# Side-Chain Swaps in a Minibinder for a DUF4304 Protein

Our target is a DUF4304 domain-containing protein from Pseudorhodobacter.

Target sequence: MHLPSWLRAFIGRPSPPAPPGVDNAVRMHIAASDPDFPAKREAAVSAVIAAIDEVALHHGFDKKPKSWAKKGALGLVSIHLQRSRFGFYCQINLGFQPASHRAEGPWAQDDFVLLGLFFPPDPSLMEERGTITYLDIFKDEASLAPTMRVLDDLALPWLVAHLTDVEAHNRPMRP

Starting binder sequence: MEEFVEALNSARTYLEFSEVVAEFLREKGEELGISFEGSAFYDSIERVFDEIVPLMSPEARRLKDRFLAALKAAR

Computed backbone of the complex, before any changes:
């Protein structure tokens, strides 16, 4: 298993269980009332970028100004960090641009897929799976670890397979 | 206020809806006299929603009910 070193350190520490379903309304209320939120958000964004840097580098991606990309025989795969309109959360998008213009599977409908598709469905969730809210990072930096594990173990191997396997879009996102 | 309602009606998910509310509160909360103190916050935001309900789409109203229920449960 090739985990980033910061992620292995997080996993090795004792940590409390994640708080059960803190609803997005509560998170947004707390964030809206914090005068330091803009500065804390920028620190959280930097932490997210650093985490993605390590996982992406591990899978051979090159860093670009606003993304990570890897080129192969069948095209180009990419990772994008999409910040929300008002700056309370972000999402990780995965892209594939085939060398030809024929797009298949999820790529026939959209230029990107969300990392959340690699999480199990959970009807108790009040928000999209795999969303990173900055408040969670402020309270516990270990909150990134499950999301980075999904990126490292599931999403990037699936995505990178598109560079060499014309049937990669048929591989299950959650084996 | 018109921009706020328009943004609420345009939200496609609960996550988007919640962010619109949070940004509105950050920008306009003091001007509108909205309390950010614990239990008083719920009462303040409920009053704002009560005034704009007639302008909200049916989907926005469902998201509003969910938002208020979550705040009430967290008090």
């Amino acid at each position: 298993m090739h985990l980033p070193s910061w992620l292995r350190a997080f996993i090795g520490r004792p940590s409390p269980p994640a708080p059960p379903g803190v609803d997005n309304a509560v998170r947004m209320h707390i964030a809206a009332s914090d005068p330091d939120f803009p500065a804390k958000r920028e620190a959280a964004v930097s932490a997210v970028i650093a985490a993605i840097d390590e996982v992406a580098l591990h899978h051979g991606f090159d860093k670009k100004p606003k993304s990570w990309a890897k080129k192969g025989a069948l095209g180009l795969v990419s990772i994008h960090l999409q910040r929300s309109r008002f700056g309370f959360y972000c999402q990780i998008n995965l892209g594939f641009q085939p060398a030809s213009h024929r797009a298949e599977g999820p790529w026939a409908q959209d230029d990107f897929v969300l990392l959340g598709l690699f999480f199990p469905p959970d009807p108790s969730l009040m928000e999209e799976r795999g969303t990173i809210t900055y408040l969670d990072i402020f309270k516990d930096e270990a909150s990134l670890a499950p999301t980075m594990r999904v990126l490292d173990d599931l999403a990037l191997p699936w995505l990178v397979a598109h560079l060499t396997d014309v049937e990669a879009h048929n591989r299950p996102m959650r084996p | 206020m018109e921009e706020f309602v328009e943004a609420l009606n345009s939200a496609r998910t609960y996550l988007e809806f919640s962010e619109v509310v949070a940004e509105f509160l950050r920008e306009k909360g003091e001007e509108l006299g909205i309390s950010f103190e614990g239990s008083a916050f719920y009462d303040s935001i409920e009053r704002v929603f009560d005034e704009i309900v007639p302008l909200m789409s049916p989907e926005a109203r469902r998201l509003k009910d969910r938002f208020l229920a979550a705040l009430k449960a967290a008090r």

Every structure and outcome here is a prediction, and none comes from measurement.

## 1. L15E

Predicted affinity following L15E turns out far lower than for the starting design, our first reference. The original leucine, on the binder's second helix, rests against target N24, Y89 and T131, while the mutant cannot be placed on the target with confidence. We can infer that this sheltered spot suits a hydrocarbon better than a charge, which is costly to strip of water.

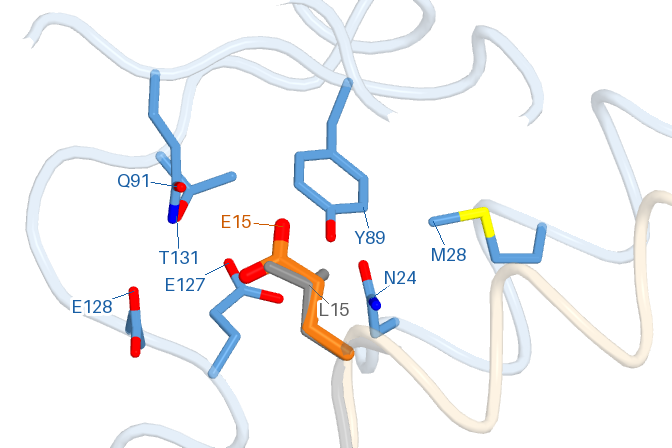
L15E overlaid on the reference pose near target N24, Y89 and T131, with the old side chain gray, the new one orange and target residues blue. Throughout, dashed lines are the polar contacts of just the one model drawn; some don't hold up in repeat predictions, and the text doesn't count them.

## 2. L15E+R66P

Taken as a pair, L15E+R66P appears strongly to disfavor predicted binding. Again there is no reliable pose. Binder R66 only grazes target E127 in the reference, and proline could disturb the fourth helix, where it sits. But L15E is already enough to give this result, so we learn little about the proline.

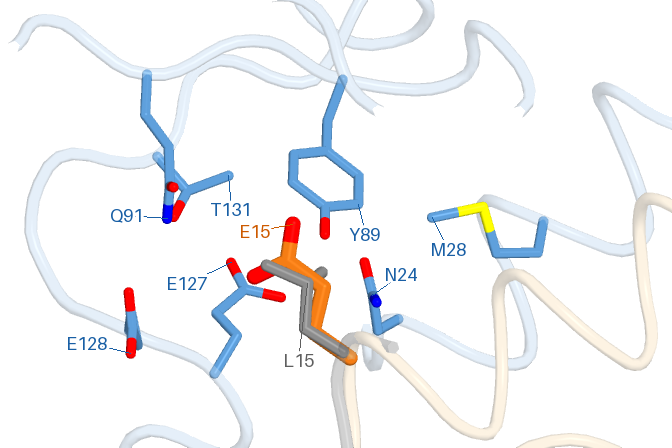
L15E overlaid on the reference pose, among target N24, Y89, E128 and T131.

## 3. Y14E+L15F

The Y14E+L15F mutant, set against the reference, is predicted to be a much weaker binder. Its placement is uncertain. In the reference, binder Y14 touches and hydrogen-bonds to target D23, so a glutamate would put like charges together. Phenylalanine may also be too bulky for the leucine's place, and we cannot separate these possibilities.

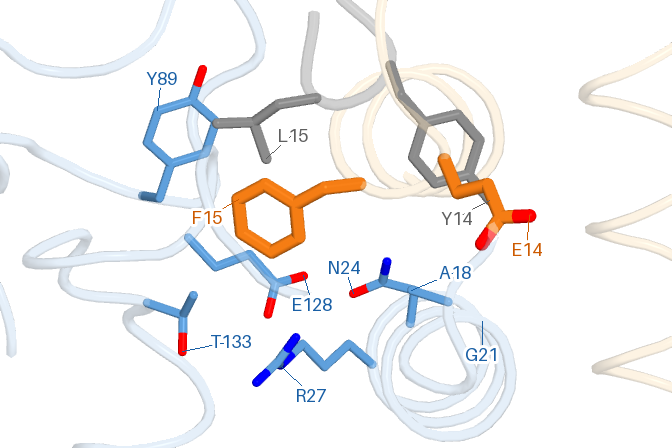
Y14E+L15F, drawn with target N24, R27, Y89 and E128.

## 4. R66S

On the matter of R66S, predicted binding is essentially unaffected. The binder trades a glancing contact with target E127 for an equally faint one with M126, and its A70 loses touch with target D23. The arginine seems to contribute little at this stage. We keep the starting design.

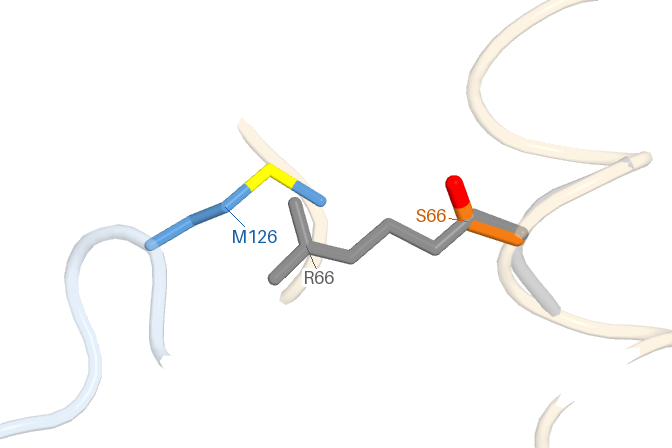
R66S beside target M126, with the old binder overlaid on the new pose.

## 5. Y14V+A22N

Computed affinity following Y14V+A22N turns out far lower, and no dependable complex emerges. Valine cannot make the tyrosine's hydrogen bond to target D23. Asparagine, meanwhile, brings a polar amide to where binder A22 meets the nonpolar M28 and F88 of the target. Either swap could be responsible.

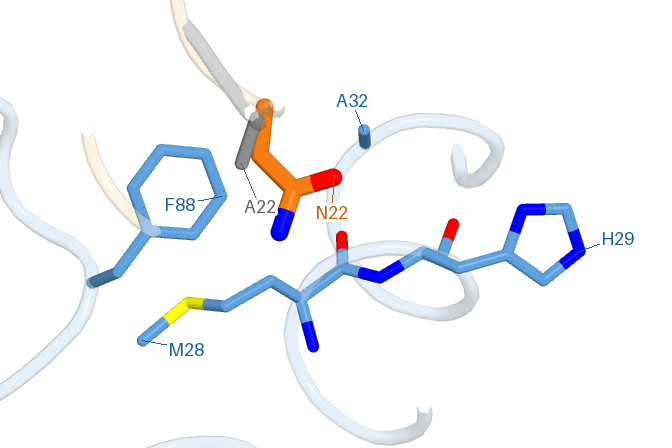
A22N overlaid on the reference pose, near target M28, H29, A32 and F88.

## 6. S18L

Taken on its own, S18L appears to favor binding in the prediction. The serine, on the second helix, touches only target N24, whereas leucine also reaches A25, M28 and F88. It plausibly fills a hydrophobic space between the target's helix and the loop carrying F88.

The neighbors adjust too. Binder V21 meets target M28, F36 meets A32, and R66 forms a salt bridge with D23, although binder A22 loses F88. This mutant becomes the reference.

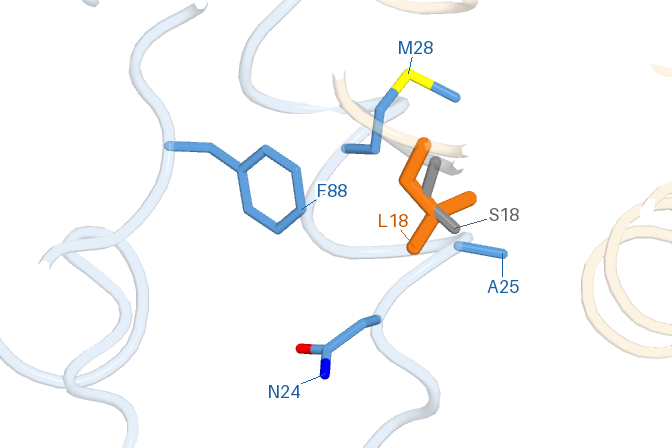
S18L with target N24, A25, M28 and F88.

## 7. R66E

The R66E mutant, set against the new reference, is expected to be a far weaker binder. Binder R66 now makes salt bridges with target D23 and E128, and reversing its charge leaves no trustworthy pose. Recall that serine was tolerated here, albeit before S18L. Together, these results suggest that repulsion from the acidic patch matters more than losing the arginine.

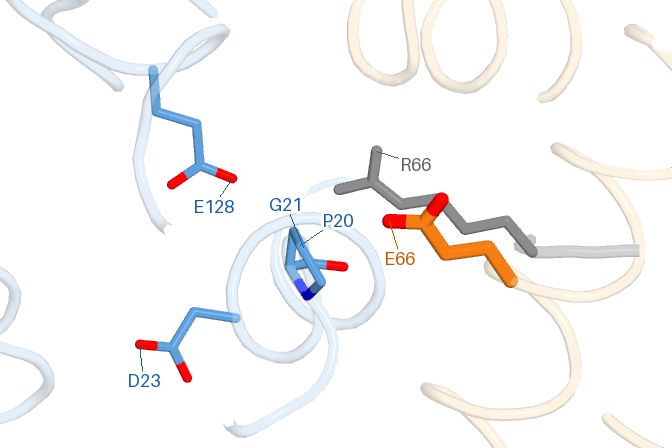
R66E with target P20, G21, D23 and E128.

## 8. V20A+A22F

On the matter of V20A+A22F, predicted binding improves. Look at binder position 22: alanine touches only target M28, but phenylalanine adds A31, A32, F37, F86, G87 and F88. A large ring suits such a nonpolar, aromatic pocket and is the likelier source of the gain, though neither swap is tested alone.

At position 20, the binder merely gives up a faint touch on target F86. Its E19 also loses contact with F86, and its R26 loses a hydrogen bond to that residue's backbone. We carry both swaps forward.

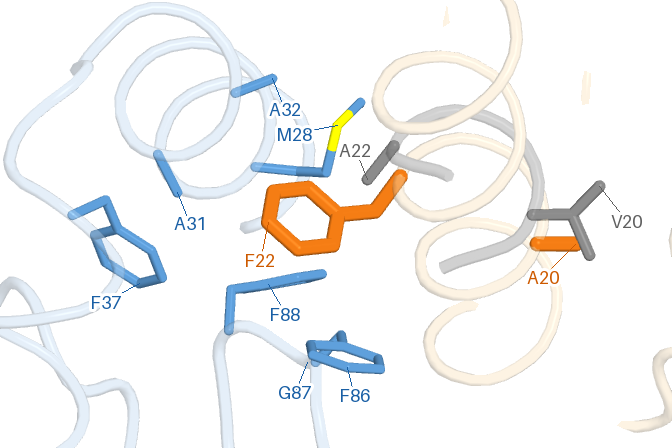
V20A+A22F with target M28, A31, A32, F37, F86, G87 and F88.

## 9. E19D+L55N

Modelled affinity following E19D+L55N turns out far higher. In the reference, binder E19 hydrogen-bonds to target S84 and Y89. The shorter aspartate keeps the S84 bond, accepts hydrogen bonds from the backbone of R85, F86, G87 and F88, and nestles against the loop's aromatic residues. Its length seems to position the carboxylate well for the loop's amide groups.

Binder A7 and E23 also gain contact with target F86, and R26 bonds to the backbone of A31, while R66 loses its bridge to D23. Position 55, on the binder's third helix, has no lasting target contact either way, but an indirect contribution remains possible. Both swaps enter the reference.

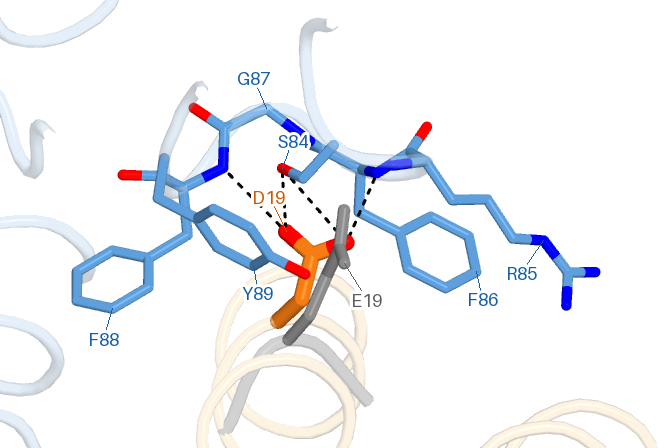
E19D with the target loop from S84 to Y89.

## 10. F41H+A74Q

Taken together, F41H+A74Q appears to disfavor predicted binding heavily. Yet binder position 41, on the third helix, still touches target H29, and Q74, near the binder's end, meets target V26 more fully than alanine does. Binder F36 does lose target A32. The contacts do not explain so large a drop; perhaps histidine supports the binder's core less well than phenylalanine.

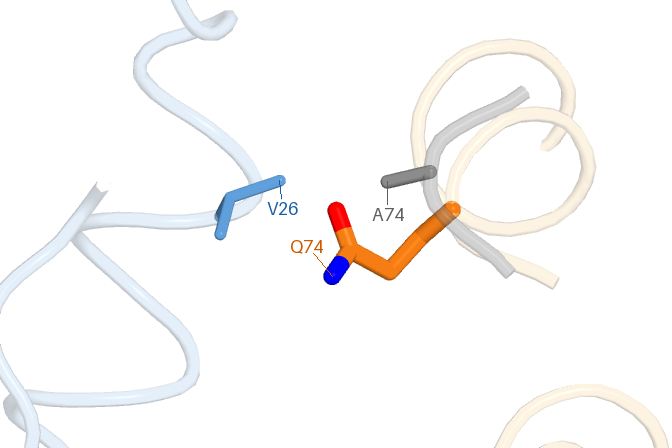
A74Q beside target V26.

## 11. L18Y+L25Q

The L18Y+L25Q mutant, set against the reference, is computed to be a much weaker binder. It finds no convincing position on the target. Tyrosine may overfill the space that binder L18 occupies between target N24, A25, M28 and F88. Glutamine puts a polar group where binder L25 covers target M28 and A32. Both are plausible costs.

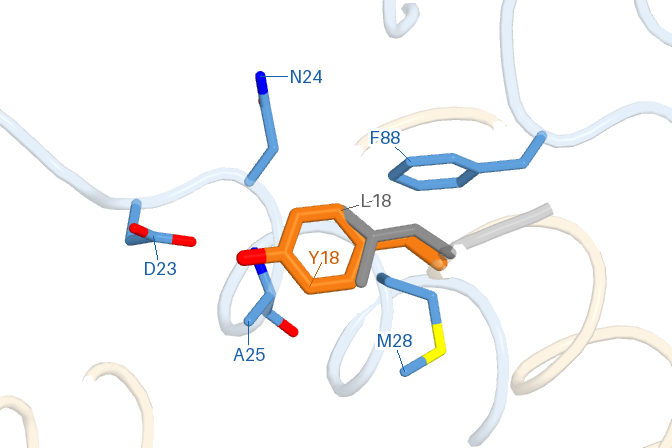
L18Y overlaid on the reference pose, near target N24, A25, M28 and F88.

## 12. D19Y+A20Q

On the matter of D19Y+A20Q, predicted binding suffers severely, and the pose becomes unreliable. A bulky tyrosine could hardly reproduce the hydrogen bonds that binder D19 makes within the target loop. Since binder A20 only brushes target F86, we suspect position 19, without being able to clear the glutamine.

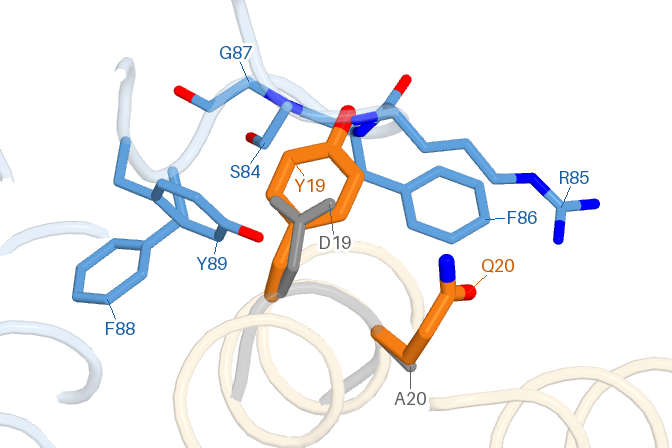
D19Y+A20Q overlaid on the reference pose, beside target residues S84 to Y89.

## 13. F22Y+L25F

Predicted affinity following F22Y+L25F turns out lower. Binder Y22 keeps most of the phenylalanine's contacts, losing target G87 and adding a hydrogen bond to R41. Binder F25 keeps target M28 but loses A32. So a new hydrogen bond does not guarantee a gain: burying the hydroxyl, or a poorer fit at position 25, may outweigh it.

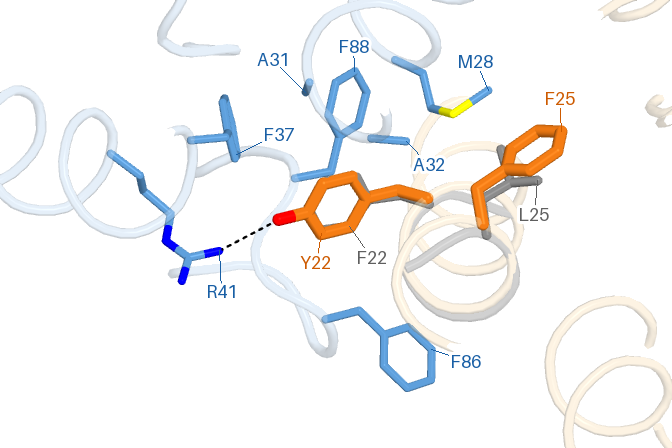
F22Y+L25F with target M28, A32, F37, R41, F86 and F88.

## 14. A7L+L15I

Taken as a pair, A7L+L15I appears to be about neutral for predicted binding. On the binder's first helix, leucine touches target F86 just as alanine does. I15 retains target N24, Y89 and T131, exchanging E128 for F88, while binder R26 loses its hold on target A31 and A32. Position 15 seems to accept another aliphatic side chain of the same size. The reference stays as it is.

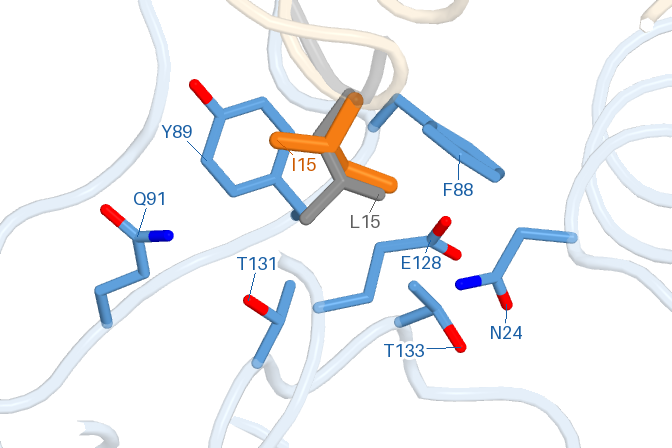
L15I with target N24, F88, Y89, E128 and T131.

## 15. D19S+R26S

The D19S+R26S mutant, set against the reference, is predicted to be a far weaker binder. Binder S19 offers only a hydrogen bond to target Y89 in place of the aspartate's whole network. Binder R26 hydrogen-bonds to the backbone of target A31, A32 and D34 and lies against A32 and P38, whereas serine makes no stable contact.

Binder A7 and E23 also let go of target F86, and L25 of A32. Both serines look too short for the job, though we cannot divide the loss between them.

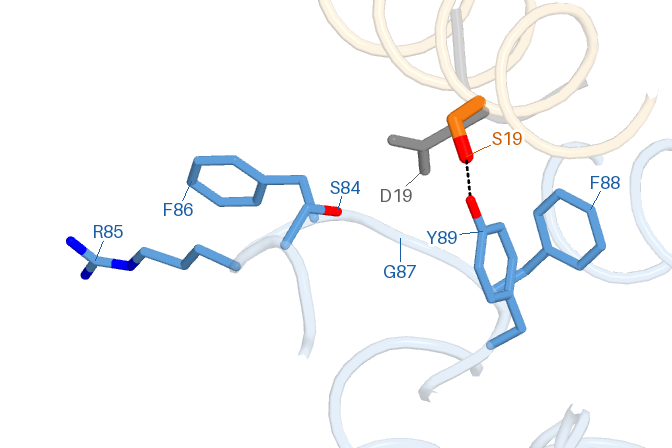
D19S with target residues S84 to Y89.

## 16. T13S+A20V

On the matter of T13S+A20V, computed binding is about unchanged. In the loop before the binder's second helix, serine touches target E127 more lightly than threonine does, and binder Y14 gains E128. V20 settles against target F86 as binder A7 leaves it. These look like small trades at the rim of the interface, and we keep neither swap.

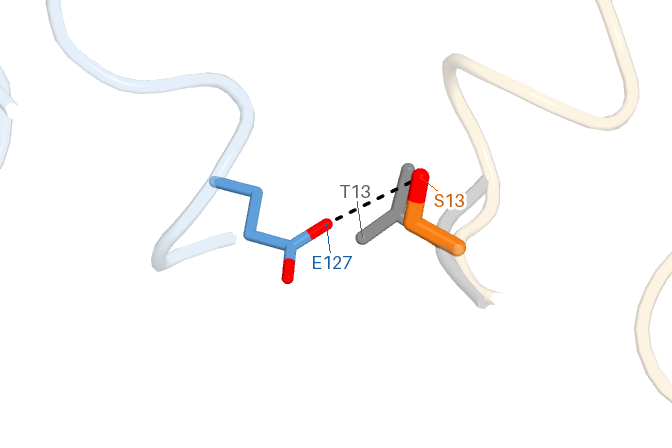
T13S beside target E127.

## 17. L18Q+L25K

Expected affinity following L18Q+L25K turns out far lower. Binder Q18 keeps target N24 and hydrogen-bonds to D23, but abandons A25, M28 and F88. K25 keeps target A32 and trades M28 for H29. Elsewhere, binder A20 gains target F86, while L15 loses N24, F36 loses A32, and R26 loses its bond to A31.

Notice that both swaps withdraw from M28. The likely lesson is that polar contacts are poor compensation for uncovering this hydrophobic surface.

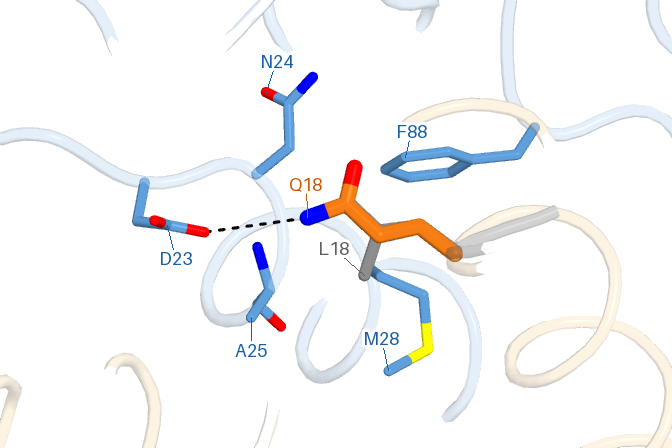
L18Q with target D23, N24, A25, M28 and F88.

## What this target wants from a binder

The best design is mutant 9, which carries S18L+E19D+V20A+A22F+L55N. It has a confidently modelled interface and is predicted to bind far better than the starting design.

Final binder sequence: MEEFVEALNSARTYLEFLDAVFEFLREKGEELGISFEGSAFYDSIERVFDEIVPNMSPEARRLKDRFLAALKAAR

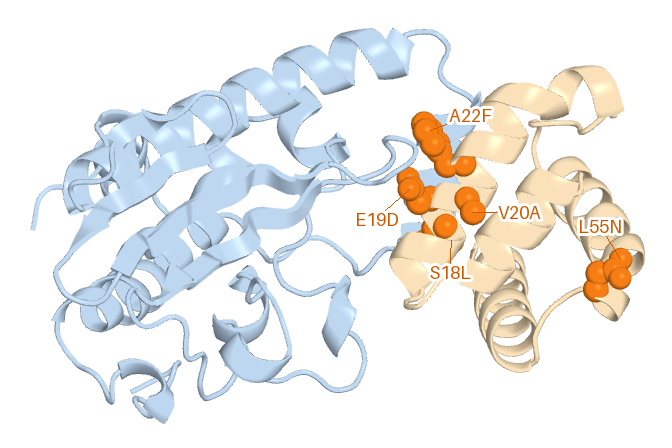
The final complex, with the target pale blue, the binder pale orange and side chains that differ from the start as orange spheres.

The predictions favor a hydrophobic stripe along the binder's second helix. That means leucine or isoleucine at 15, against target Y89 and T131; leucine at 18, against M28 and F88; phenylalanine at 22, in the pocket lined by M28, F37, F86 and F88; and leucine at 25, over M28 and A32.

Around that stripe, they favor polar groups with specific partners. Binder D19 engages the target's S84 to F88 loop, R26 reaches the backbone around A32, and Y14 bonds to D23. Binder R66 pairs with target E127 and E128, though serine served about as well early on. Positions 7, 13 and 20 seem tolerant of modest changes.

The clearest things to avoid are acidic side chains at binder positions 15 and 66, each strongly disfavored as a single swap. Evidence from paired swaps also argues against polar residues in the stripe, aromatic rings at 15, 18 or 25, and giving up Y14, D19, R26 or F41. Above all, the predictions favor covering target M28 and F88 with well-fitted nonpolar side chains while a short carboxylate holds the neighboring loop.